Nanobody variants against a Plesiomonas FMN-binding protein

The target was the pyridoxamine 5'-phosphate oxidase-related, FMN-binding protein from Plesiomonas.

Target sequence, possibly a single domain: MQLSTVAAYLADHQVMALAVQDHEGAWSAPVYYAVLDGDKLIFLSRLDSRHGQALLHHPQAAFSIYSDACQWTEIRGLQGEGQVRLLQGDARDRAKQGYLERFAFIAQDPQLLQSMNKVSWFELEISTLLWLDNQNGLGQRVAIDVKSERFKQVWNARV

Starting nanobody, numbered sequentially along the chain: EVQLVESGGGVVQPGGSLRLSCAASGFTFRDSDMAWYRQAAGIERELIASIKSSGSTDYVDSVKGRFTISRDNSENTMYLQMNSLRAEDTGLYYCARITTMFDRDIYWGQGTLVTVSS

Modelled complex:
């Protein structure tokens, strides 16, 4: 079943290419992400960055997660989209816990901890996720329902 | 606690040489990008040389060929070898650690003074 492969791919990668829109057009930014509950992508950015401002005014984003070095017949990765919100209060605290569990080295680096306090917490709730694996069909994309009970079971079993 | 401690500054004649050191602690030095900045009186700090964790280096034009940045990961120390010093090289030299995980951020040392005069 492809669901365990997809869940592992999502969990094992660290950076997504985030695509946003502002009044000047499309914009892209790489961000480190952590997965919360299998269907949410947590990332940190300065609120005054171009993508931070874009998300304040248009809180929808697309993303892609791919590995760089592969032959075209071996390309695989994720693309998707969702709604983005700023996190505050209990939601931010839960996201922070998950993020530090994913990137444990941050807790051992006072400068990174201090830098973390200068940025805002964003959550992208995935609405569409497509899996591309050219070894299973060239150019075919398989929709993954990250909200399904089956995917949630696969996600939780990874631990 | 992150600490960057510069040393090796002093007074030197034009054409002379100095070697600056930056002893680092409180973070994983070998994984960090490091740099030297310079501040002359009445001017903002300027980047003069950088060295990535990979060992890759970069220099501003005014110091190319005269200054060499290096690192010793076993001693958690970065160096700046300064040759053919000129009066305009006078200033306060800062060790810096640059991080980019969330956004570009810079942690500064206290600086070491270099005076080039006869």
């Amino acid at each position: 079943m492809q669901l365990s492969t997809v869940a592992a791919y999502l969990a094992d990668h660290q950076v997504m290419a985030l695509a946003v829109q502002d009044h000047e057009g499309a914009w892209s930014a790489p961000v480190y992400y952590a997965v919360l509950d299998g269907d949410k992508l947590i990332f940190l950015s300065r609120l005054d960055s171009r993508h931070g401002q874009a998300l304040l005014h248009h809180p929808q984003a697309a993303f892609s997660i791919y590995s760089d070095a592969c032959q075209w017949t071996e390309i695989r990765g994720l693309q998707g989209e969702g709604q983005v919100r700023l996190l505050q209060g209990d939601a931010r605290d839960r996201a922070k816990q998950g993020y530090l569990e994913r990137f444990a080295f941050i807790a051992q680096d006072p400068q990174l901890l201090q830098s973390m306090n200068k940025v805002s917490w964003f959550e992208l709730e995935i609405s569409t996720l497509l899996w591309l694996d050219n070894q299973n069909g060239l150019g075919q994309r398989v929709a993954i329902d990250v909200k399904s009970e089956r995917f949630k079971q696969v996600w939780n079993a990874r631990v | 606690e992150v600490q960057l401690v510069e040393s090796g500054g002093g007074v030197v004649q034009p054409g002379g040489s100095l070697r600056l050191s930056c002893a680092a602690s409180g973070f994983t030095f070998r994984d960090s990008d490091m740099a030297w900045y310079r501040q002359a009186a009445g001017i903002e700090r300027e980047l003069i040389a950088s060295i990535k964790s990979s060992g890759s280096t970069d220099y501003v034009d005014s110091v190319k060929g005269r200054f060499t940045i290096s690192r010793d990961n076993s001693e958690n120390t970065m160096y700046l070898q300064m040759n053919s010093l000129r009066a305009e090289d006078t200033g306060l030299y800062y060790c810096a650690r640059i991080t980019t995980m969330f956004d570009r951020d810079i942690y500064w040392g206290q600086g070491t003074l270099v005076t080039v005069s006869s």

All structures and binding outcomes here were computed, and none was measured.

1. With arginine in place of Gly26, serine in place of Arg97 and tyrosine in place of Asp103, the binder was predicted to hold the target more loosely. In the starting design's CDR3 loop, Arg97 formed a salt bridge with target Asp109 and hydrogen bonds with target Gln111, while Asp103 paired with target Arg46. Losing both charge pairs may have hurt, but the mutant had no reliable pose to confirm this. The starting sequence remained the working design.

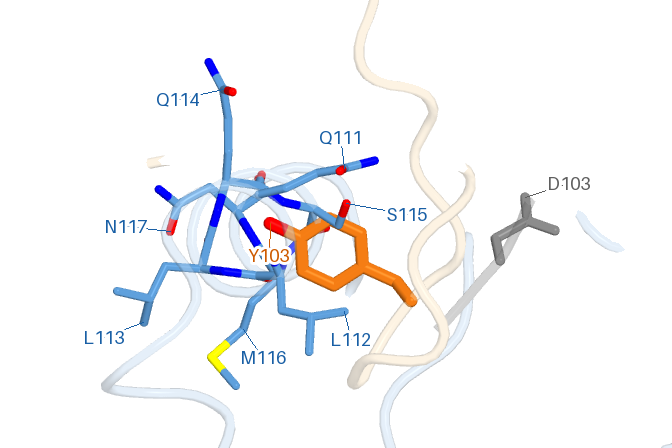
Tyrosine (orange) in place of Asp103 (gray), overlaid on the earlier pose, with target residues Gln111 to Asn117 in blue. Only one of the repeated predictions is pictured each time, with dashes for its possible hydrogen bonds; the text counts only contacts that most of the models share.

2. Introducing arginine in place of Gly26, tyrosine in place of Arg97 and glutamate in place of Asp103 decreased the predicted affinity. This mutant could not be placed with confidence either. Glutamate kept the negative charge at 103, so suspicion fell on losing Arg97 or on adding a bulky arginine where Gly26 had grazed target Gln108 and Pro110, though neither change was tested alone.

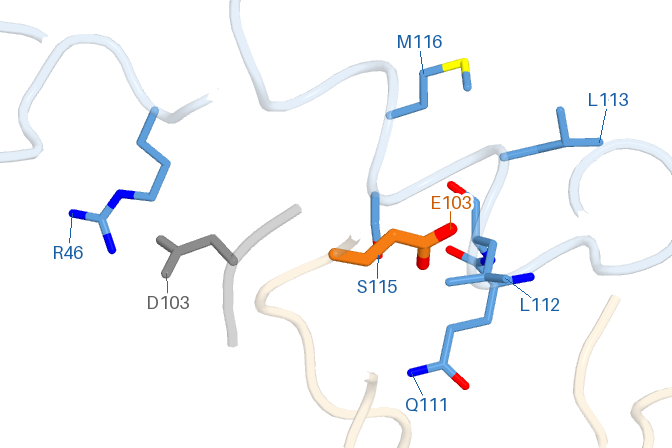
Glutamate in place of Asp103, overlaid on the earlier pose, with target Arg46, Leu112 and Ser115.

3. In the mutant with phenylalanine in place of Asp103, modelled binding was enhanced. The salt bridge to target Arg46 disappeared, but the ring still lay against that residue and also reached target Ser115, Lys118 and Val119. Arginine and lysine have long hydrocarbon stems, and covering these and the valine was probably worth more than the charge pair, even though binder Phe102 lost contact with target Leu112 and Val119. This became the working design.

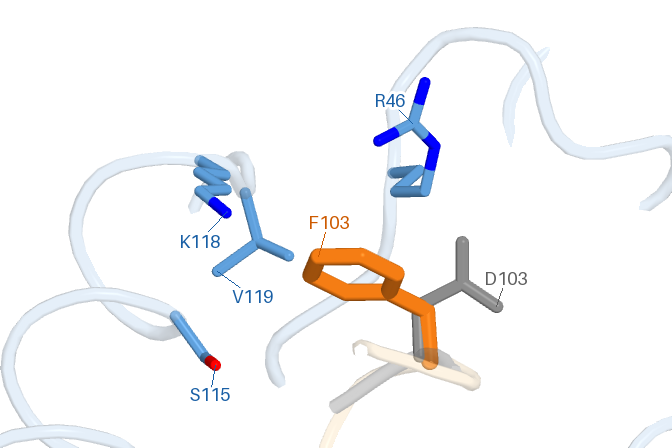
Phenylalanine in place of Asp103, with target Arg46, Ser115, Lys118 and Val119.

4. The predicted effect of valine in place of Met101 was weaker binding. Methionine had reached into a largely aromatic cluster on the target, made of Tyr32, Tyr99, Phe103, Phe105 and Ile106. Valine met only target Tyr32 and Leu112, and was presumably too short to fill that space. A new contact between binder Phe102 and target Ile106 did not make up the loss, and Met101 stayed.

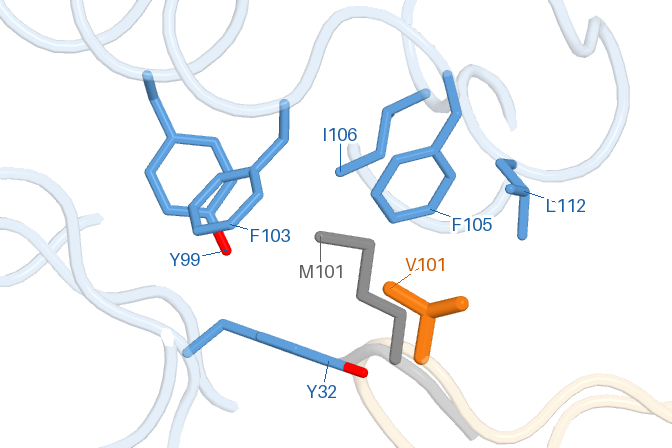
Valine in place of Met101, with target Tyr32, Tyr99, Phe103, Phe105, Ile106 and Leu112.

5. The binder with asparagine in place of Arg97, leucine in place of Phe102 and glutamate in place of Phe103 was predicted to fall far short of the working design. No trustworthy pose emerged. Phe102 had rested against target Leu44, Tyr99, Ser115 and Met116, a mostly nonpolar surface. Removing two aromatic rings along with the salt bridge to target Asp109 plausibly took away too much of the interface.

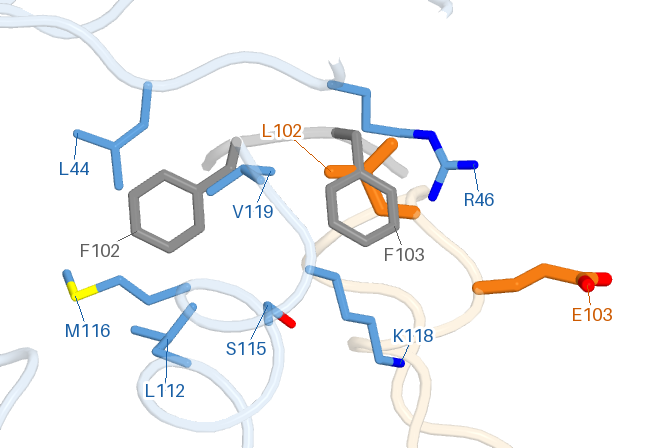
Leucine in place of Phe102 and glutamate in place of Phe103, overlaid on the earlier pose, with target Leu44, Arg46 and Met116.

6. With serine in place of Phe102 and asparagine in place of both Asp105 and Ile106, the binder was expected to bind far more loosely. Its position on the target was uncertain. Serine could offer little of phenylalanine's nonpolar surface, and neutral asparagine could not reproduce the salt bridge from Asp105 to target Lys118. Binder Ile106 had only brushed target Gln111, so the other two substitutions seemed likelier causes.

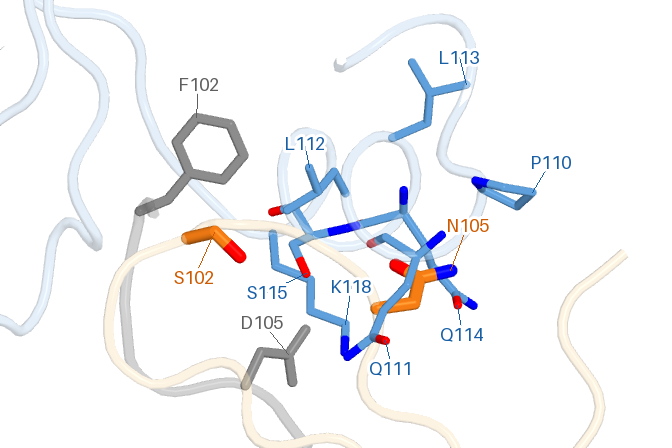
Serine in place of Phe102 and asparagine in place of Asp105, overlaid on the earlier pose, with target Leu112, Ser115 and Lys118.

7. Introducing glutamine in place of Arg97, methionine in place of Phe102 and tyrosine in place of Phe103 sharply decreased the computed affinity. Each exchange was chemically modest, yet no dependable pose resulted. Glutamine lacked the charge to pair with target Asp109, methionine replaced a flat ring with a flexible chain, and tyrosine added a hydroxyl to a ring that had touched target Val119. Any of these could have contributed.

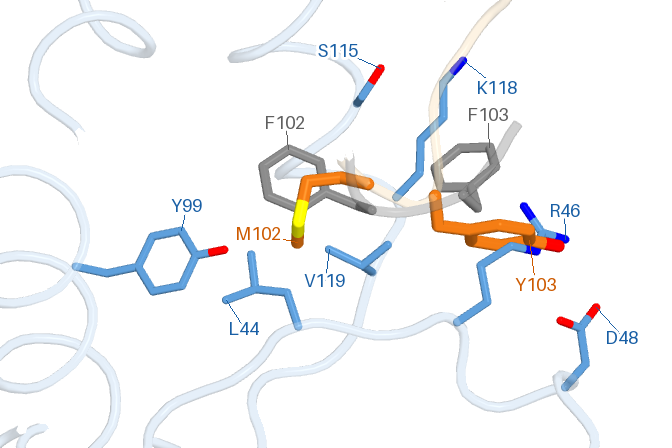
Methionine in place of Phe102 and tyrosine in place of Phe103, overlaid on the earlier pose, with target Leu44, Arg46 and Tyr99.

8. In the mutant with leucine in place of Met101, proline in place of Phe103 and glutamate in place of Asp105, predicted binding was greatly diminished. The new contacts could not be established. Proline removed the ring lying on target Arg46 and Val119 and may have distorted CDR3. The branched leucine and longer glutamate may also have fitted less well.

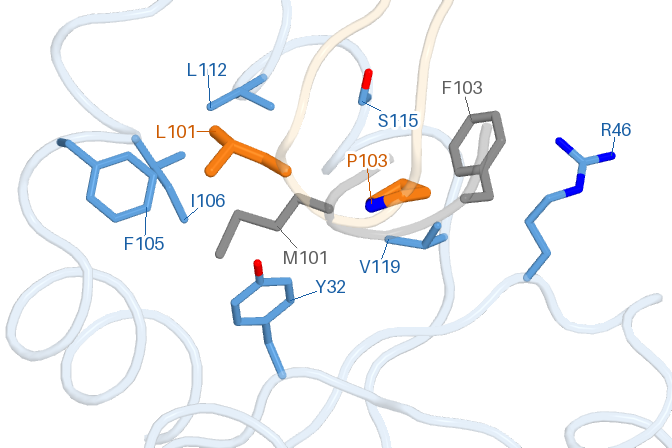
Leucine in place of Met101 and proline in place of Phe103, overlaid on the earlier pose, with target Tyr32, Arg46 and Phe105.

9. The expected effect of serine in place of Gly26, tryptophan in place of Phe102 and leucine in place of Phe103 was stronger binding. Tryptophan kept the old contacts at 102, added target Ile106, Leu112 and Val119, and hydrogen-bonded to target Tyr99. Leucine covered only target Arg46 and Lys118, and serine just skimmed target Gln108 to Pro110. Elsewhere, binder Gln3 and Asp105 gained packing contacts while binder Val2 and Arg97 lost some. The larger ring was a plausible but unproven source of the gain. All three substitutions entered the working design.

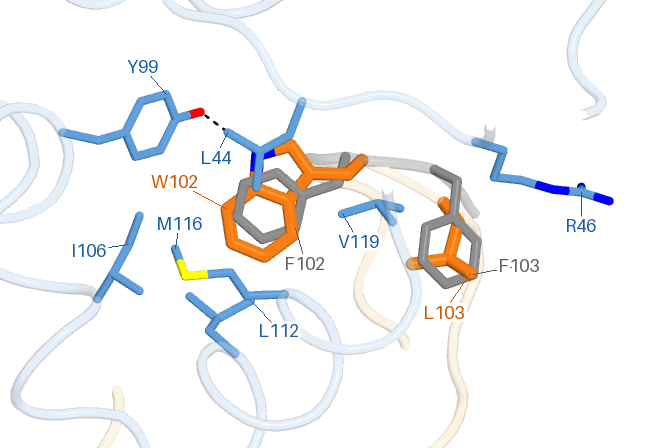
Tryptophan in place of Phe102 and leucine in place of Phe103, with target Leu44, Arg46, Tyr99 and Leu112.

10. The binder with isoleucine in place of Thr99 and phenylalanine in place of both Trp102 and Leu103 was predicted to outbind the working design, and replaced it. Threonine had contacted target Leu112, whereas the larger, nonpolar isoleucine also lay against target Gln111. Binder Phe103 regained target Val119 and binder Tyr107 settled against target Ser115, although position 102 lost its hydrogen bond and some reach. This design differed from mutant 3 only by Ser26 and Ile99, suggesting that the pair helped, perhaps through isoleucine's fuller packing.

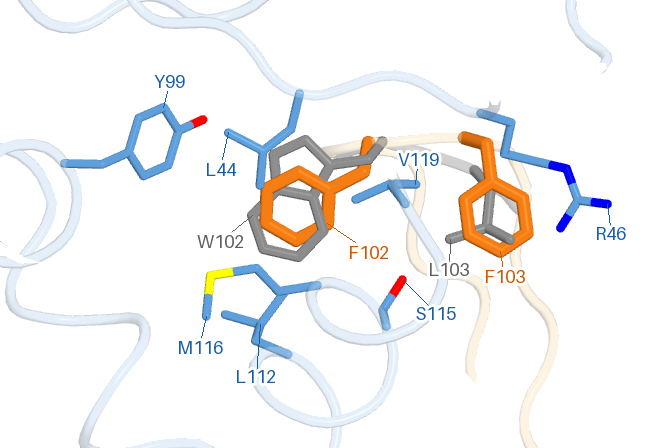
Phenylalanine in place of both Trp102 and Leu103, with target Leu44, Arg46, Tyr99 and Val119.

11. With glutamate in place of Phe103, the modelled binder held the target more loosely. Glutamate formed a salt bridge with target Arg46 and still touched Val119, but no longer met Lys118, and binder Tyr107 stopped packing against target Ser115. Together with mutant 3, this suggested that a broad nonpolar face suited the site better than an acid, despite the positive charges nearby.

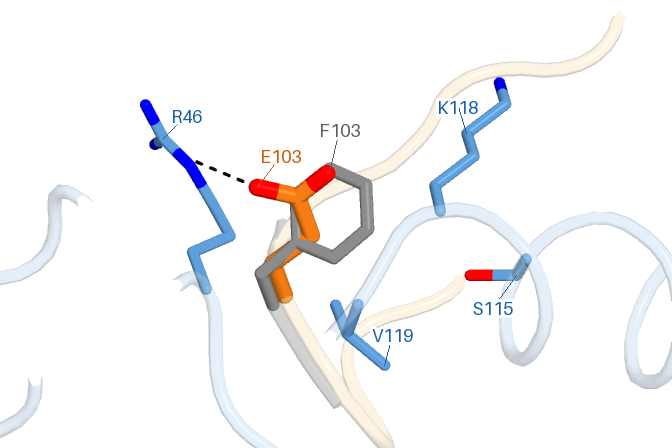
Glutamate in place of Phe103, with target Arg46, Ser115, Lys118 and Val119.

12. Introducing glutamine in place of Thr28, asparagine in place of Phe102 and isoleucine in place of Asp105 greatly decreased the predicted affinity, and left the binding arrangement unresolved. Thr28 had been in only marginal contact with target Asp109. The likelier problems were a polar amide where Phe102 had met target Leu44 and Met116, and a hydrocarbon where Asp105 had made polar bonds to target Ser115 and Lys118.

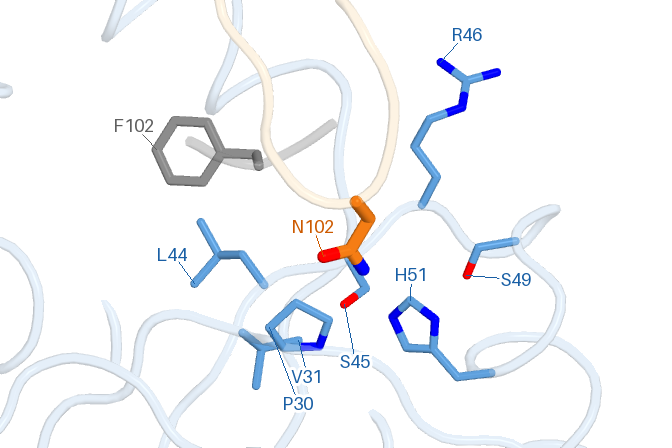
Asparagine in place of Phe102, overlaid on the earlier pose, with target Leu44, Ser45 and Arg46.

13. In the mutant with leucine in place of Ile99, phenylalanine in place of Met101 and threonine in place of Tyr107, computed binding was much diminished. Leucine made only glancing contact with target Gln111, Leu112 and Ser115. Threonine still touched target Gln111 but lost tyrosine's packing against Gln114 and Ser115, along with its hydrogen bonds to Lys118 and the Ser115 backbone. Phenylalanine kept methionine's partners and added target Tyr99, which binder Phe102 gave up while gaining target Ile106 and Leu112. The contacts therefore pointed to a poorer grip on the target helix at binder positions 99 and 107, without clearing Phe101.

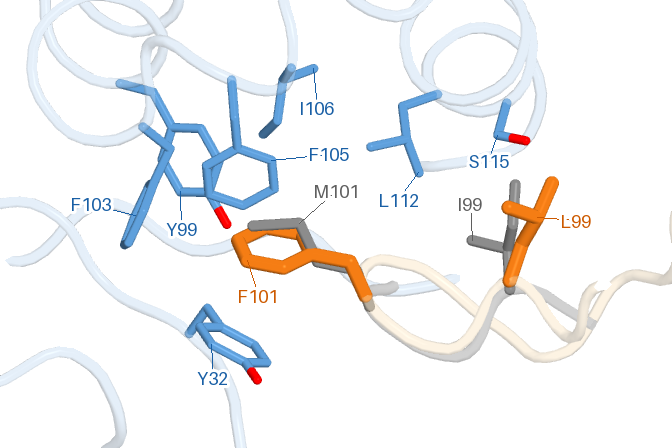
Phenylalanine in place of Met101 and leucine in place of Ile99, with target Tyr32, Phe105, Leu112 and Ser115.

14. The predicted effect of asparagine in place of Thr28, histidine in place of Arg97 and tyrosine in place of Phe102 was far weaker binding. No convincing pose was obtained. Histidine, shorter than arginine and mostly neutral, probably could not sustain the salt bridge to target Asp109. Tyrosine's hydroxyl may also have been hard to accommodate near target Leu44 and Met116.

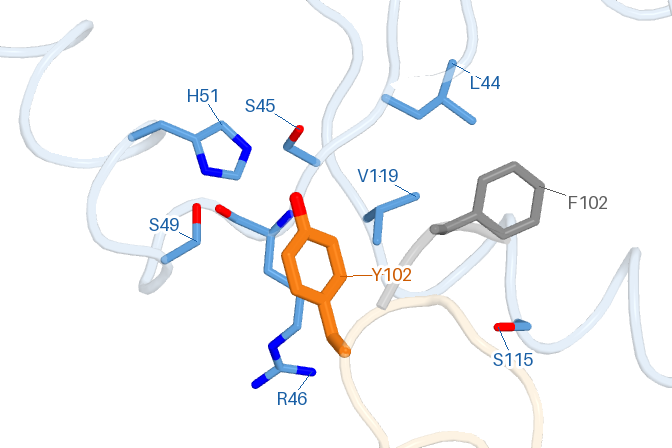
Tyrosine in place of Phe102, overlaid on the earlier pose, with target Leu44, Arg46, Ser115 and Val119.

15. The binder with asparagine in place of Asp31, aspartate in place of Ser54 and threonine in place of Ser56 roughly matched the working design in predicted binding. These CDR1 and CDR2 positions had no persistent contact with the target before or after, which probably explained the result. The substitutions were not kept.

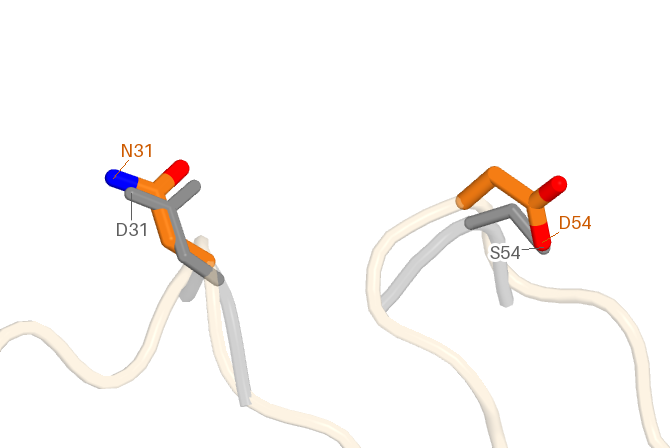
Asparagine in place of Asp31 and aspartate in place of Ser54, with no target residue near enough to draw.

The best design overall was mutant 10, which carried serine in place of Gly26, isoleucine in place of Thr99 and phenylalanine in place of Asp103. It was predicted to bind far better than the starting nanobody, and its interface was modelled with moderate confidence.

Final sequence: EVQLVESGGGVVQPGGSLRLSCAASSFTFRDSDMAWYRQAAGIERELIASIKSSGSTDYVDSVKGRFTISRDNSENTMYLQMNSLRAEDTGLYYCARIITMFFRDIYWGQGTLVTVSS

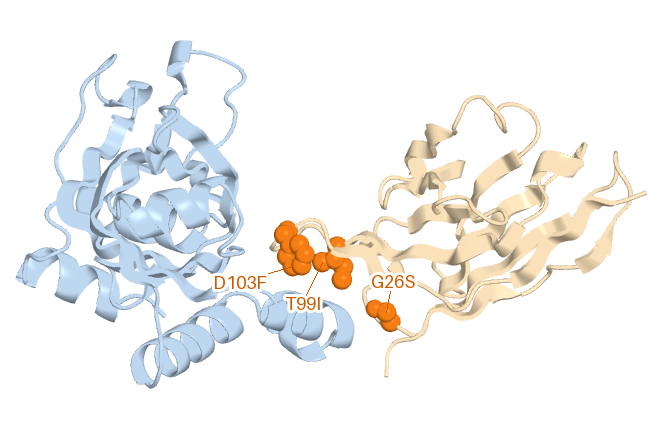
The final complex, with the target pale blue, the binder pale orange and the side chains that differ from the start as orange spheres.

The predictions favored a binder that met this target through CDR3, with a nonpolar center and polar flanks. In the center, they favored isoleucine at 99 against target Gln111 and Leu112, a long nonpolar side chain such as methionine at 101 for the aromatic cluster, phenylalanine or tryptophan at 102 against target Leu44, Tyr99 and Met116, and a hydrophobic residue such as phenylalanine at 103 across target Arg46, Lys118 and Val119. On the flanks, every working design kept Arg97 for target Asp109 and Gln111, Asp105 for target Ser115 and Lys118, and Tyr107 along the target helix from Gln111 to Lys118.

The clearest things to avoid were shortening residue 101 to valine and placing an acid at 103, even though an acid could pair with target Arg46. The predictions also disfavored every mutant that replaced Arg97, Asp105 or Tyr107, or that put tyrosine or a nonaromatic residue at 102, although those substitutions were only tested alongside others.